An arginine juts from a helix of the target, a short-chain dehydrogenase from Pseudomonadota, placing a positive charge beside a patch of isoleucine and alanine. Next to that helix runs a valine-rich β-strand, and together they form the site for a 94-residue minibinder.

Target sequence: MSDILNGKVVVVTGASSGIGRAIALRAAEHGARAVIVSDVTETPREGGEPAAEVIRALGVPALFVKADVSKRTENDALVAAACSR

Starting binder: SDDVILINAGEGGFRFIDDDGAYVEAEYDEENDELTITASSEEILEQAAELYAEIYDIDDEDLIEEISEYTAVLRKVTLDDKTLLLFLQLFRKQ

This is the structural model for those sequences.
């Protein structure tokens, strides 16, 4: 549709399932340079392909990073890793 | 690092915070079809209300309840592609 997120690296936590998964897919569709999908598991609760695989099929770089962001140190590490990209 | 958008998503909502501390939180009340938005500034909240009215093609005054300068309730909202588009556009403006 558009390049709303052109040039942005978008990190989504809770992103394997539900609204987080939908957000990650839409970010890829709207111009994100890359999408980092973070969750405690890669497997979507509702079934289907892992979000990172769907995003890569759209031609957008994507990476799954296992993290429990209820733990502050894992959330901070995820942000730091994304910033290095 | 200036080019990173972090979105924390959960079962009932999500939160965006940029590098400068600007933030938007959204919580969805499925029972009442209402979305509660909390923002770090009045300007961001006003932008959200404008996008809501535009994307949902509705009169905004009867369906928006300002609880404070930083919190509003949007009524007759479903958590669908329109809602996601609203927040993607809002995040870009930040």
């Amino acid at each position: 549709m558009s390049d709303i997120l052109n040039g942005k690296v978008v990190v989504v936590t809770g992103a394997s399932s539900g609204i987080g998964r939908a957000i990650a897919l839409r970010a890829a569709e709207h111009g994100a340079r890359a999408v980092i999908v973070s969750d405690v598991t890669e497997t979507p609760r509702e079934g289907g392909e892992p979000a990172a695989e769907v995003i890569r099929a759209l031609g957008v770089p994507a990476l799954f990073v296992k993290a429990d962001v209820s733990k502050r140190t894992e959330n901070d590490a995820l942000v730091a890793a994304a910033c290095s990209r | 690092s200036d080019d990173v958008i972090l979105i924390n998503a959960g079962e009932g909502g999500f939160r965006f915070i940029d590098d400068d501390g600007a933030y938007v939180e959204a919580e969805y009340d499925e029972e009442n079809d209402e979305l509660t938005i909390t923002a770090s500034s009045e300007e961001i909240l006003e932008q959200a209300a404008e996008l809501y009215a535009e994307i949902y093609d509705i009169d905004d005054e009867d369906l928006i309840e300002e609880i404070s300068e930083y919190t509003a309730v949007l009524r007759k909202v479903t958590l669908d592609d329109k809602t996601l588009l609203l927040f993607l556009q809002l995040f870009r403006k930040q």

All structures here are computed, and each change in binding is a model's estimate of the interface, with nothing measured.

In the starting design, the binder's first strand pairs with the target's strand through backbone hydrogen bonds to target Val9, Val11 and Thr13. The binder's second helix lies against the target helix that carries Ile19, Ile23 and the arginine, Arg26, while the binder's tail reaches target Ile4. Each mutation is made in the reference, meaning the best binder so far, which at first is the starting design.

According to the prediction, the D81N variant binds the target worse than the reference. Asp81, in the binder's second helix, rests against target Arg26 and forms a salt bridge with it. Asparagine is nearly the same size and still touches the arginine, but it has no charge, and the likely cost is losing the salt bridge with nothing to replace it. Binder Leu88 also loses contact with target His30. Aspartate is kept.

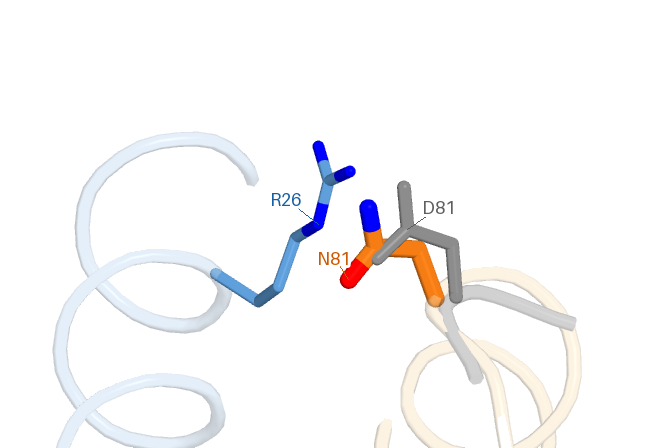
D81N beside target Arg26, with the old side chain in gray, the new one in orange and the target in blue. In every panel, a dashed line is a polar contact in that particular model; some don't hold up in repeat predictions, and the text doesn't count them.

A quick look at R92Y suggests that it hurts predicted binding. Arg92, in the binder's tail, lies against target Ile4 and hydrogen-bonds to its backbone. Tyrosine finds no lasting contact, perhaps because a rigid ring cannot follow the path of the flexible arginine, and binder Leu88 again parts from target His30. Arg92 stays.

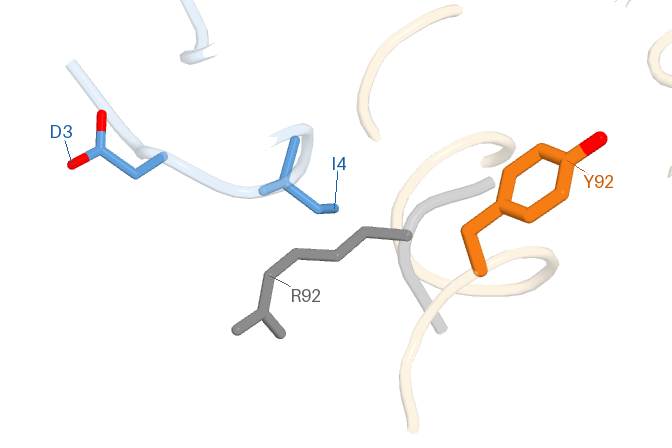
R92Y with target Asp3 and Ile4.

The computed outcome of D2A is no real change in binding. Asp2, in the binder's opening loop, only grazes target Lys8, and alanine makes no consistent contact. There seems to be little here to lose, and the reference stands.

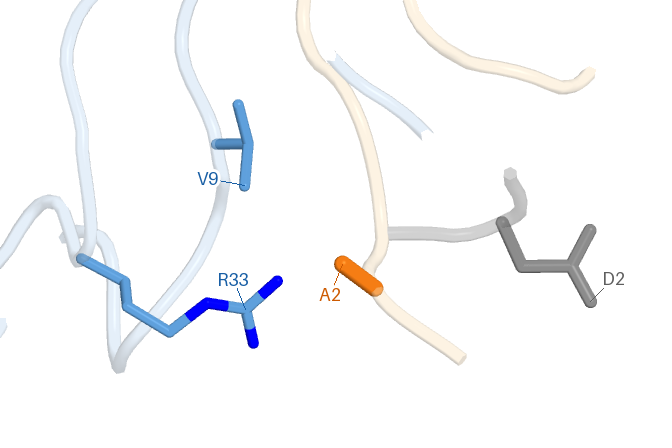
D2A near target Val9 and Arg33, with the old binder laid onto the new pose.

As for L88Q, the binder ends up binding far worse in the model. Leu88 extends from its second helix onto target Arg26 and His30; with glutamine there, the model cannot place the binder with confidence. Even polar residues offer surfaces for packing, such as arginine's carbon chain and histidine's ring face. Leucine probably covers these more favorably than an amide that needs hydrogen-bond partners, and it is retained.

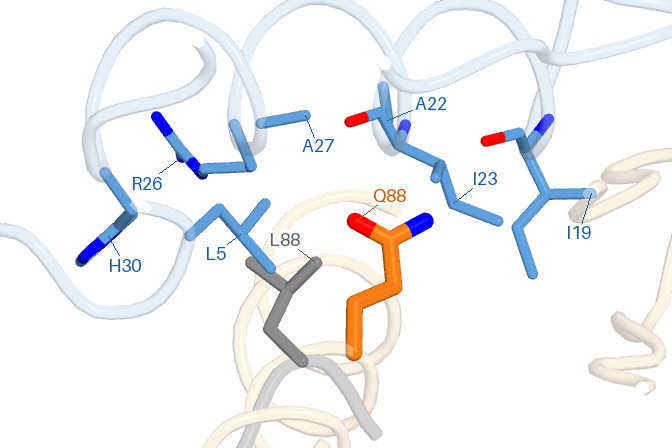
L88Q laid onto the earlier design's pose, among target residues including Leu5, Ile23, Arg26, Ala27 and His30.

Per the model, L84V probably lowers affinity sharply. Leu84, a helical turn from Leu88 in the binder, nestles among target Ile19, Ala22 and Ile23. The variant has no reliable docked arrangement, so any explanation rests on the old contacts. Valine may be too short to span this patch, and its branching close to the backbone also suits helices less well. The mutation is dropped.

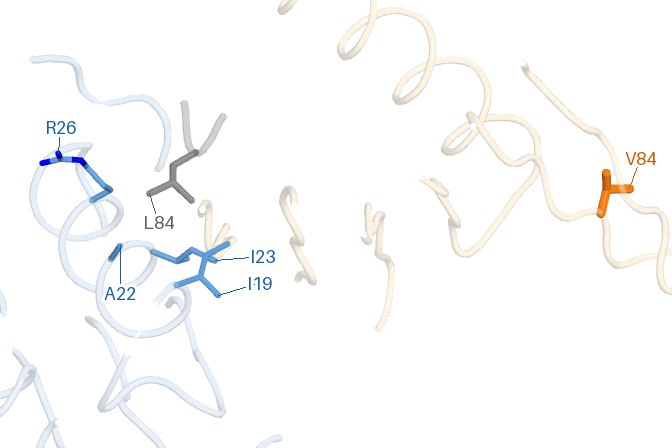
L84V laid onto the earlier design's pose, with target Ile19, Ala22, Ile23 and Arg26.

The L6H variant is predicted to bind no differently from the reference. Leu6, in the binder's first strand, touches target Val11, whereas histidine leans on target Val79. The contact between binder Leu88 and target His30 also disappears, so that loss alone need not lower predicted binding. Position 6 appears able to trade one neighbor for another, but without a gain, leucine remains.

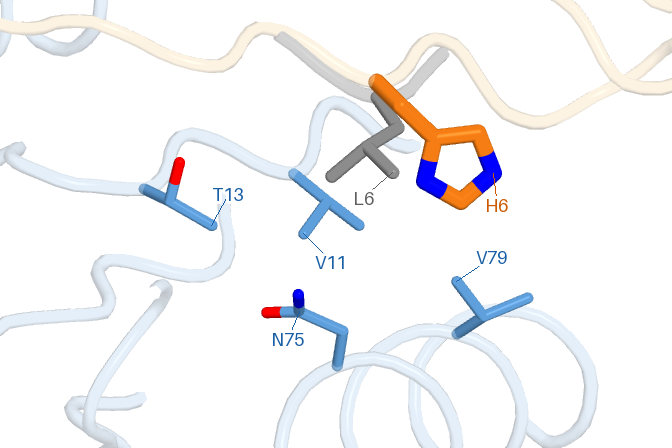
L6H with target Val11, Thr13, Asn75 and Val79.

At a glance, L84E seems to hurt modelled binding severely. The binder's leucine covers target Ile19, Ala22 and Ile23, and glutamate leaves the model unsure where the binder sits. Burying a carboxylate there would mean stripping away its water without supplying polar partners, a cost that nearby target Arg26 apparently cannot repay. Leu84 is kept.

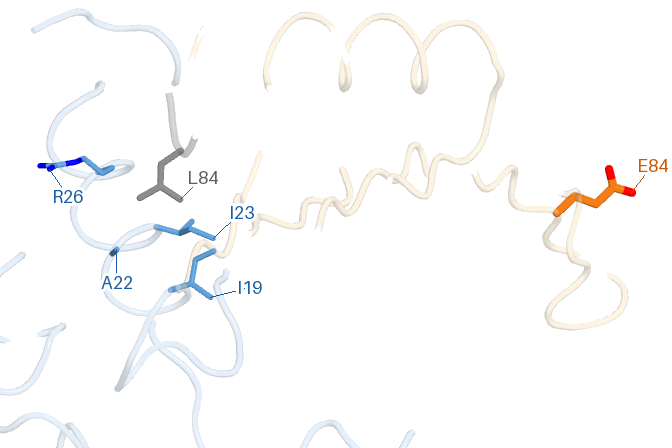
L84E on the earlier design's pose, beside target Ile19, Ala22, Ile23 and Arg26.

The expected outcome of N8T is essentially unchanged binding. Asn8, in the binder's first strand, hydrogen-bonds to target Thr13, which the shorter threonine hardly reaches. Meanwhile, binder Leu88 picks up a contact with target Leu5. Either the hydrogen bond is worth little or the new packing offsets it, and the reference does not change.

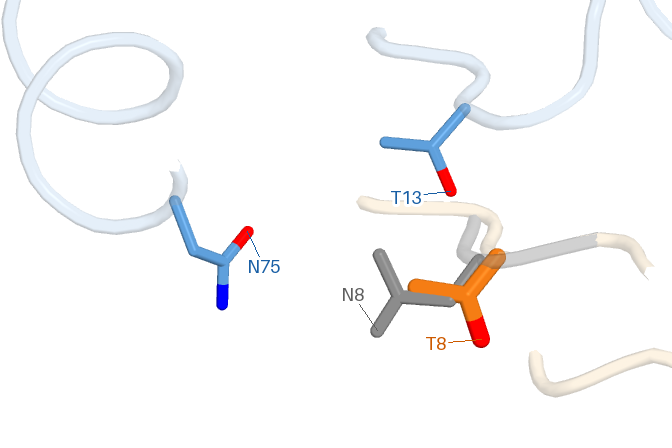
N8T with target Thr13 and Asn75.

With I5L, the binder ends up with better predicted binding. Ile5, in its first strand, forms backbone hydrogen bonds with target Val9 and Val11 and rests against target Lys8. Leucine preserves the bonds and gives up the lysine contact, while binder Leu88 gains contact with target Leu5. Moving the side-chain branch outward may let strand and helix settle more comfortably, although the same Leu88 contact appears with N8T and brings no net gain there. I5L becomes the reference.

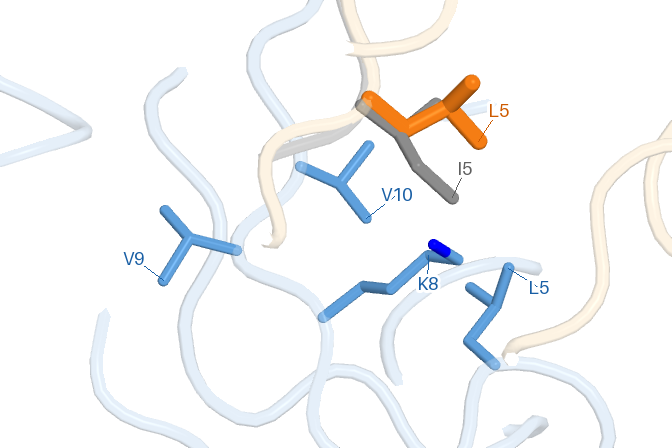
I5L with target Leu5, Lys8, Val9 and Val10.

The model indicates that L84F probably lowers affinity a great deal. Binder Leu84 fits against target Ile19, Ala22 and Ile23, but with phenylalanine no dependable complex emerges. The ring is hydrophobic, yet it may be too bulky for the space. Taken with valine and glutamate, this suggests that the patch selects for shape as well as nonpolar character. Leucine remains.

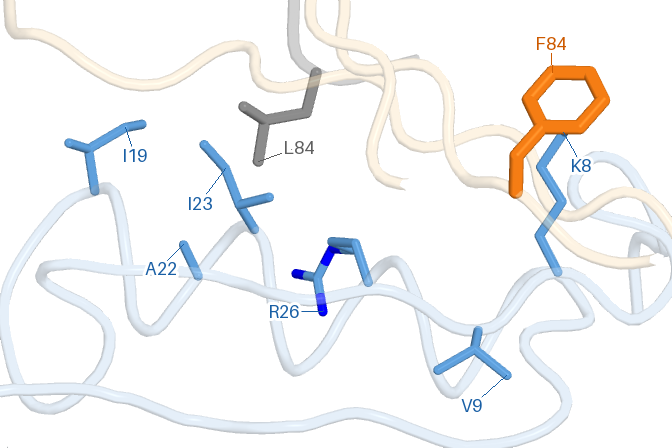
L84F laid onto the earlier design's pose, near target Ile19, Ala22, Ile23 and Arg26.

According to the prediction, the S1W variant binds less well than the reference. In the reference, Ser1 at the binder's tip no longer has a stable contact with the target. Tryptophan reaches target Val79 and Cys83, which looks like useful hydrophobic packing, so the contacts do not explain the loss. Serine stays.

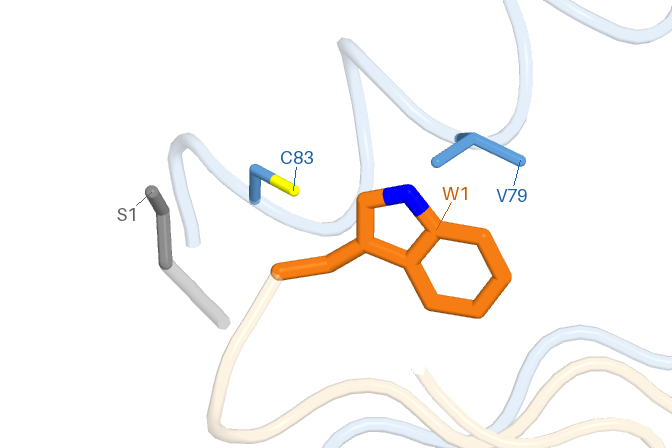
S1W with target Val79 and Cys83, with the old binder laid onto the new pose.

On a quick pass, I7V seems to help predicted binding. Ile7, in the binder's first strand, pairs with the backbone of target Val11 and Thr13 while its side chain meets target Val12 and Ile23. Valine keeps all of this and adds another hydrogen bond, involving the backbone, to target Thr13. It is one carbon smaller and still well suited to a strand, so it may let the two strands sit closer. The reference now carries I5L/I7V.

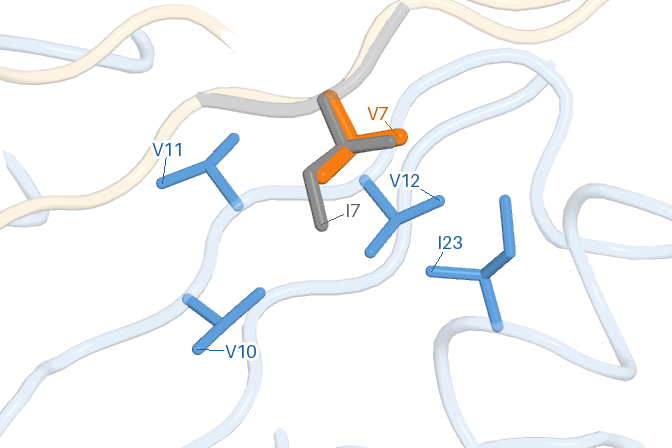
I7V with target Val10, Val11, Val12 and Ile23.

The computed outcome of L5Y is a large loss of binding. Binder Leu5 makes backbone hydrogen bonds to target Val9 and Val11, and tyrosine keeps them while also pressing against target Leu5 and Lys8. No lost contact accounts for the drop, though the ring may crowd the start of the paired strands. Leucine is retained.

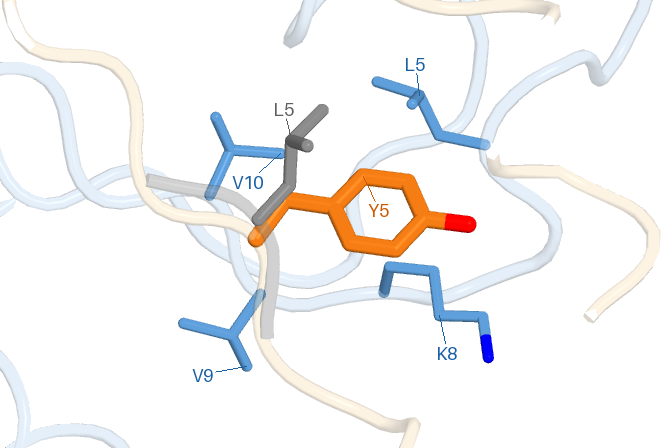
L5Y with target Leu5, Lys8, Val9 and Val10.

As for D81Y, the binder is predicted to bind about as well as before. Tyrosine gives up the salt bridge from binder Asp81 to target Arg26, but still lies against that arginine and reaches target His30 with a hydrogen bond. Binder Leu84 also comes into contact with target Arg26. These additions plausibly supply the compensation that asparagine lacks. With no net gain, Asp81 stays.

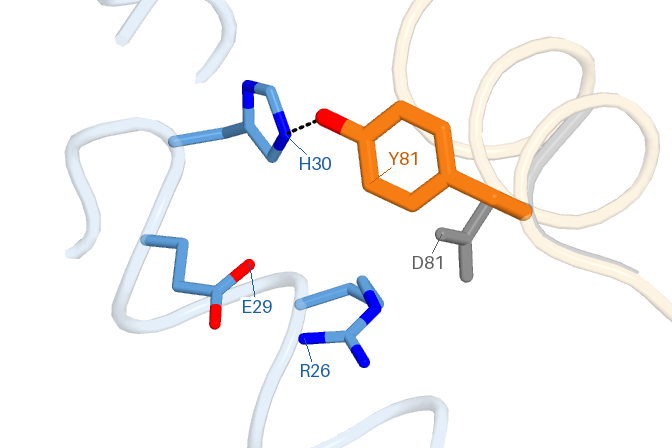
D81Y with target Arg26, Glu29 and His30.

Per the model, R92E probably lowers affinity. In the reference, binder Arg92 simply rests on target Ile4. Glutamate does the same, and binder Phe91 even gains a backbone hydrogen bond with target Lys8, so the contacts leave the result unexplained. With tyrosine also disfavored, the position may prefer arginine's length or positive charge. The mutation is dropped.

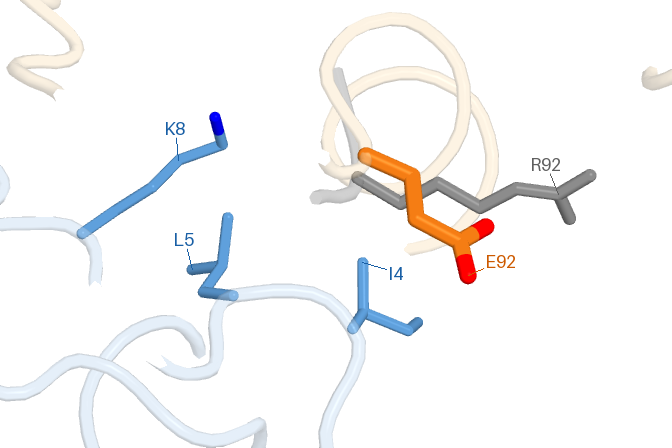
R92E with target Ile4, Leu5 and Lys8.

The K93L variant is expected to bind the target worse than the reference. Lys93, in the binder's tail, forms a backbone-to-backbone hydrogen bond with target Ile4 and touches target Asn6. Leucine holds neither contact. It has the same backbone atoms to offer, so the side chain probably influences where the tail lies. Lys93 is kept.

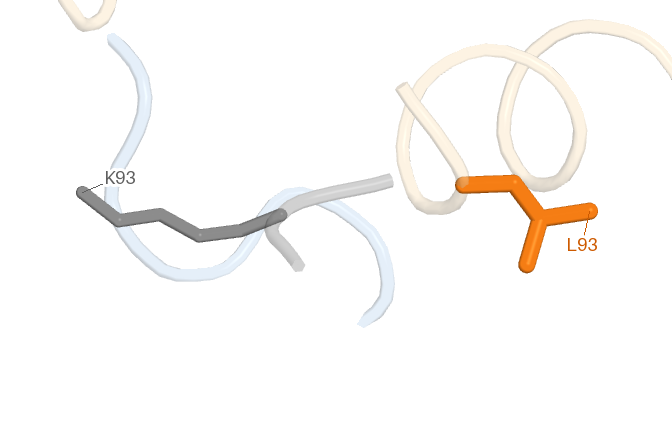
K93L with the old binder laid onto the new pose and no target residue close enough to draw.

At first look, F14M seems neutral for modelled binding. Phe14, in the binder's second strand, covers target Ile19 and Ile23, while methionine touches only Ile23. A flexible nonpolar chain apparently does enough here, and the reference stands.

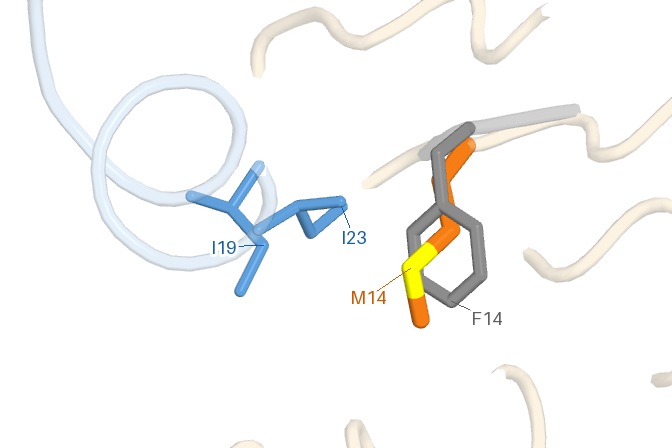
F14M with target Ile19 and Ile23.

The predicted outcome of A9V is no real change in binding. Ala9, in the binder's first strand, pairs with the backbone of target Thr13. Valine still has a hydrogen bond to that residue and adds contact with target Gly20, but binder Phe14 comes away from target Ile19 and Ile23. The new packing may merely replace the old, and alanine remains.

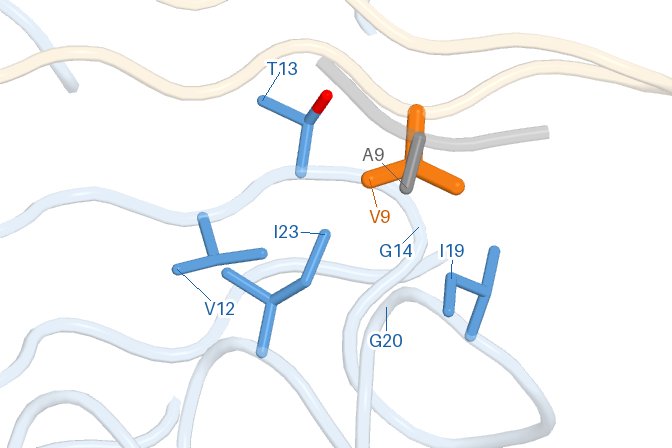
A9V among target residues including Thr13, Ile19, Gly20 and Ile23.

The best design overall is I5L/I7V, which has a confidently modelled interface and is predicted to bind far better than the starting binder.

Final binder: SDDVLLVNAGEGGFRFIDDDGAYVEAEYDEENDELTITASSEEILEQAAELYAEIYDIDDEDLIEEISEYTAVLRKVTLDDKTLLLFLQLFRKQ

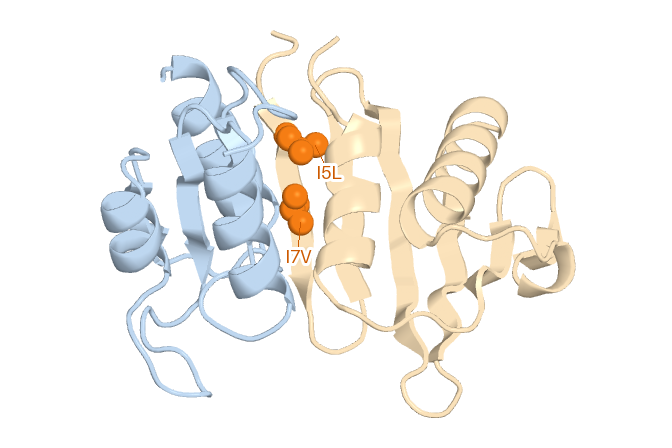
The final complex, with the target in pale blue, the binder in pale orange and the side chains changed by I5L/I7V as orange spheres.

The predictions favor a binder that pairs a strand with target Val9, Val11 and Thr13 and carries modest aliphatic side chains along it: leucine at binder position 5 and valine at 7. In the binder's helix they favor Leu84 against target Ile19, Ala22 and Ile23, and Leu88 across target Arg26 and His30. Binder position 81 does well with an aspartate that pairs with target Arg26, or about equally with a tyrosine that reaches target His30, and the binder's tail is best left with Arg92 and Lys93 beside target Ile4. Binder positions 2, 6, 8, 9 and 14 each tolerate the one substitution tried. The changes to avoid in the binder, by these predictions, are a smaller, bulkier or charged residue at 84, an amide at 81 or 88, a large aromatic ring at 1 or 5, and the loss of either basic residue in the tail.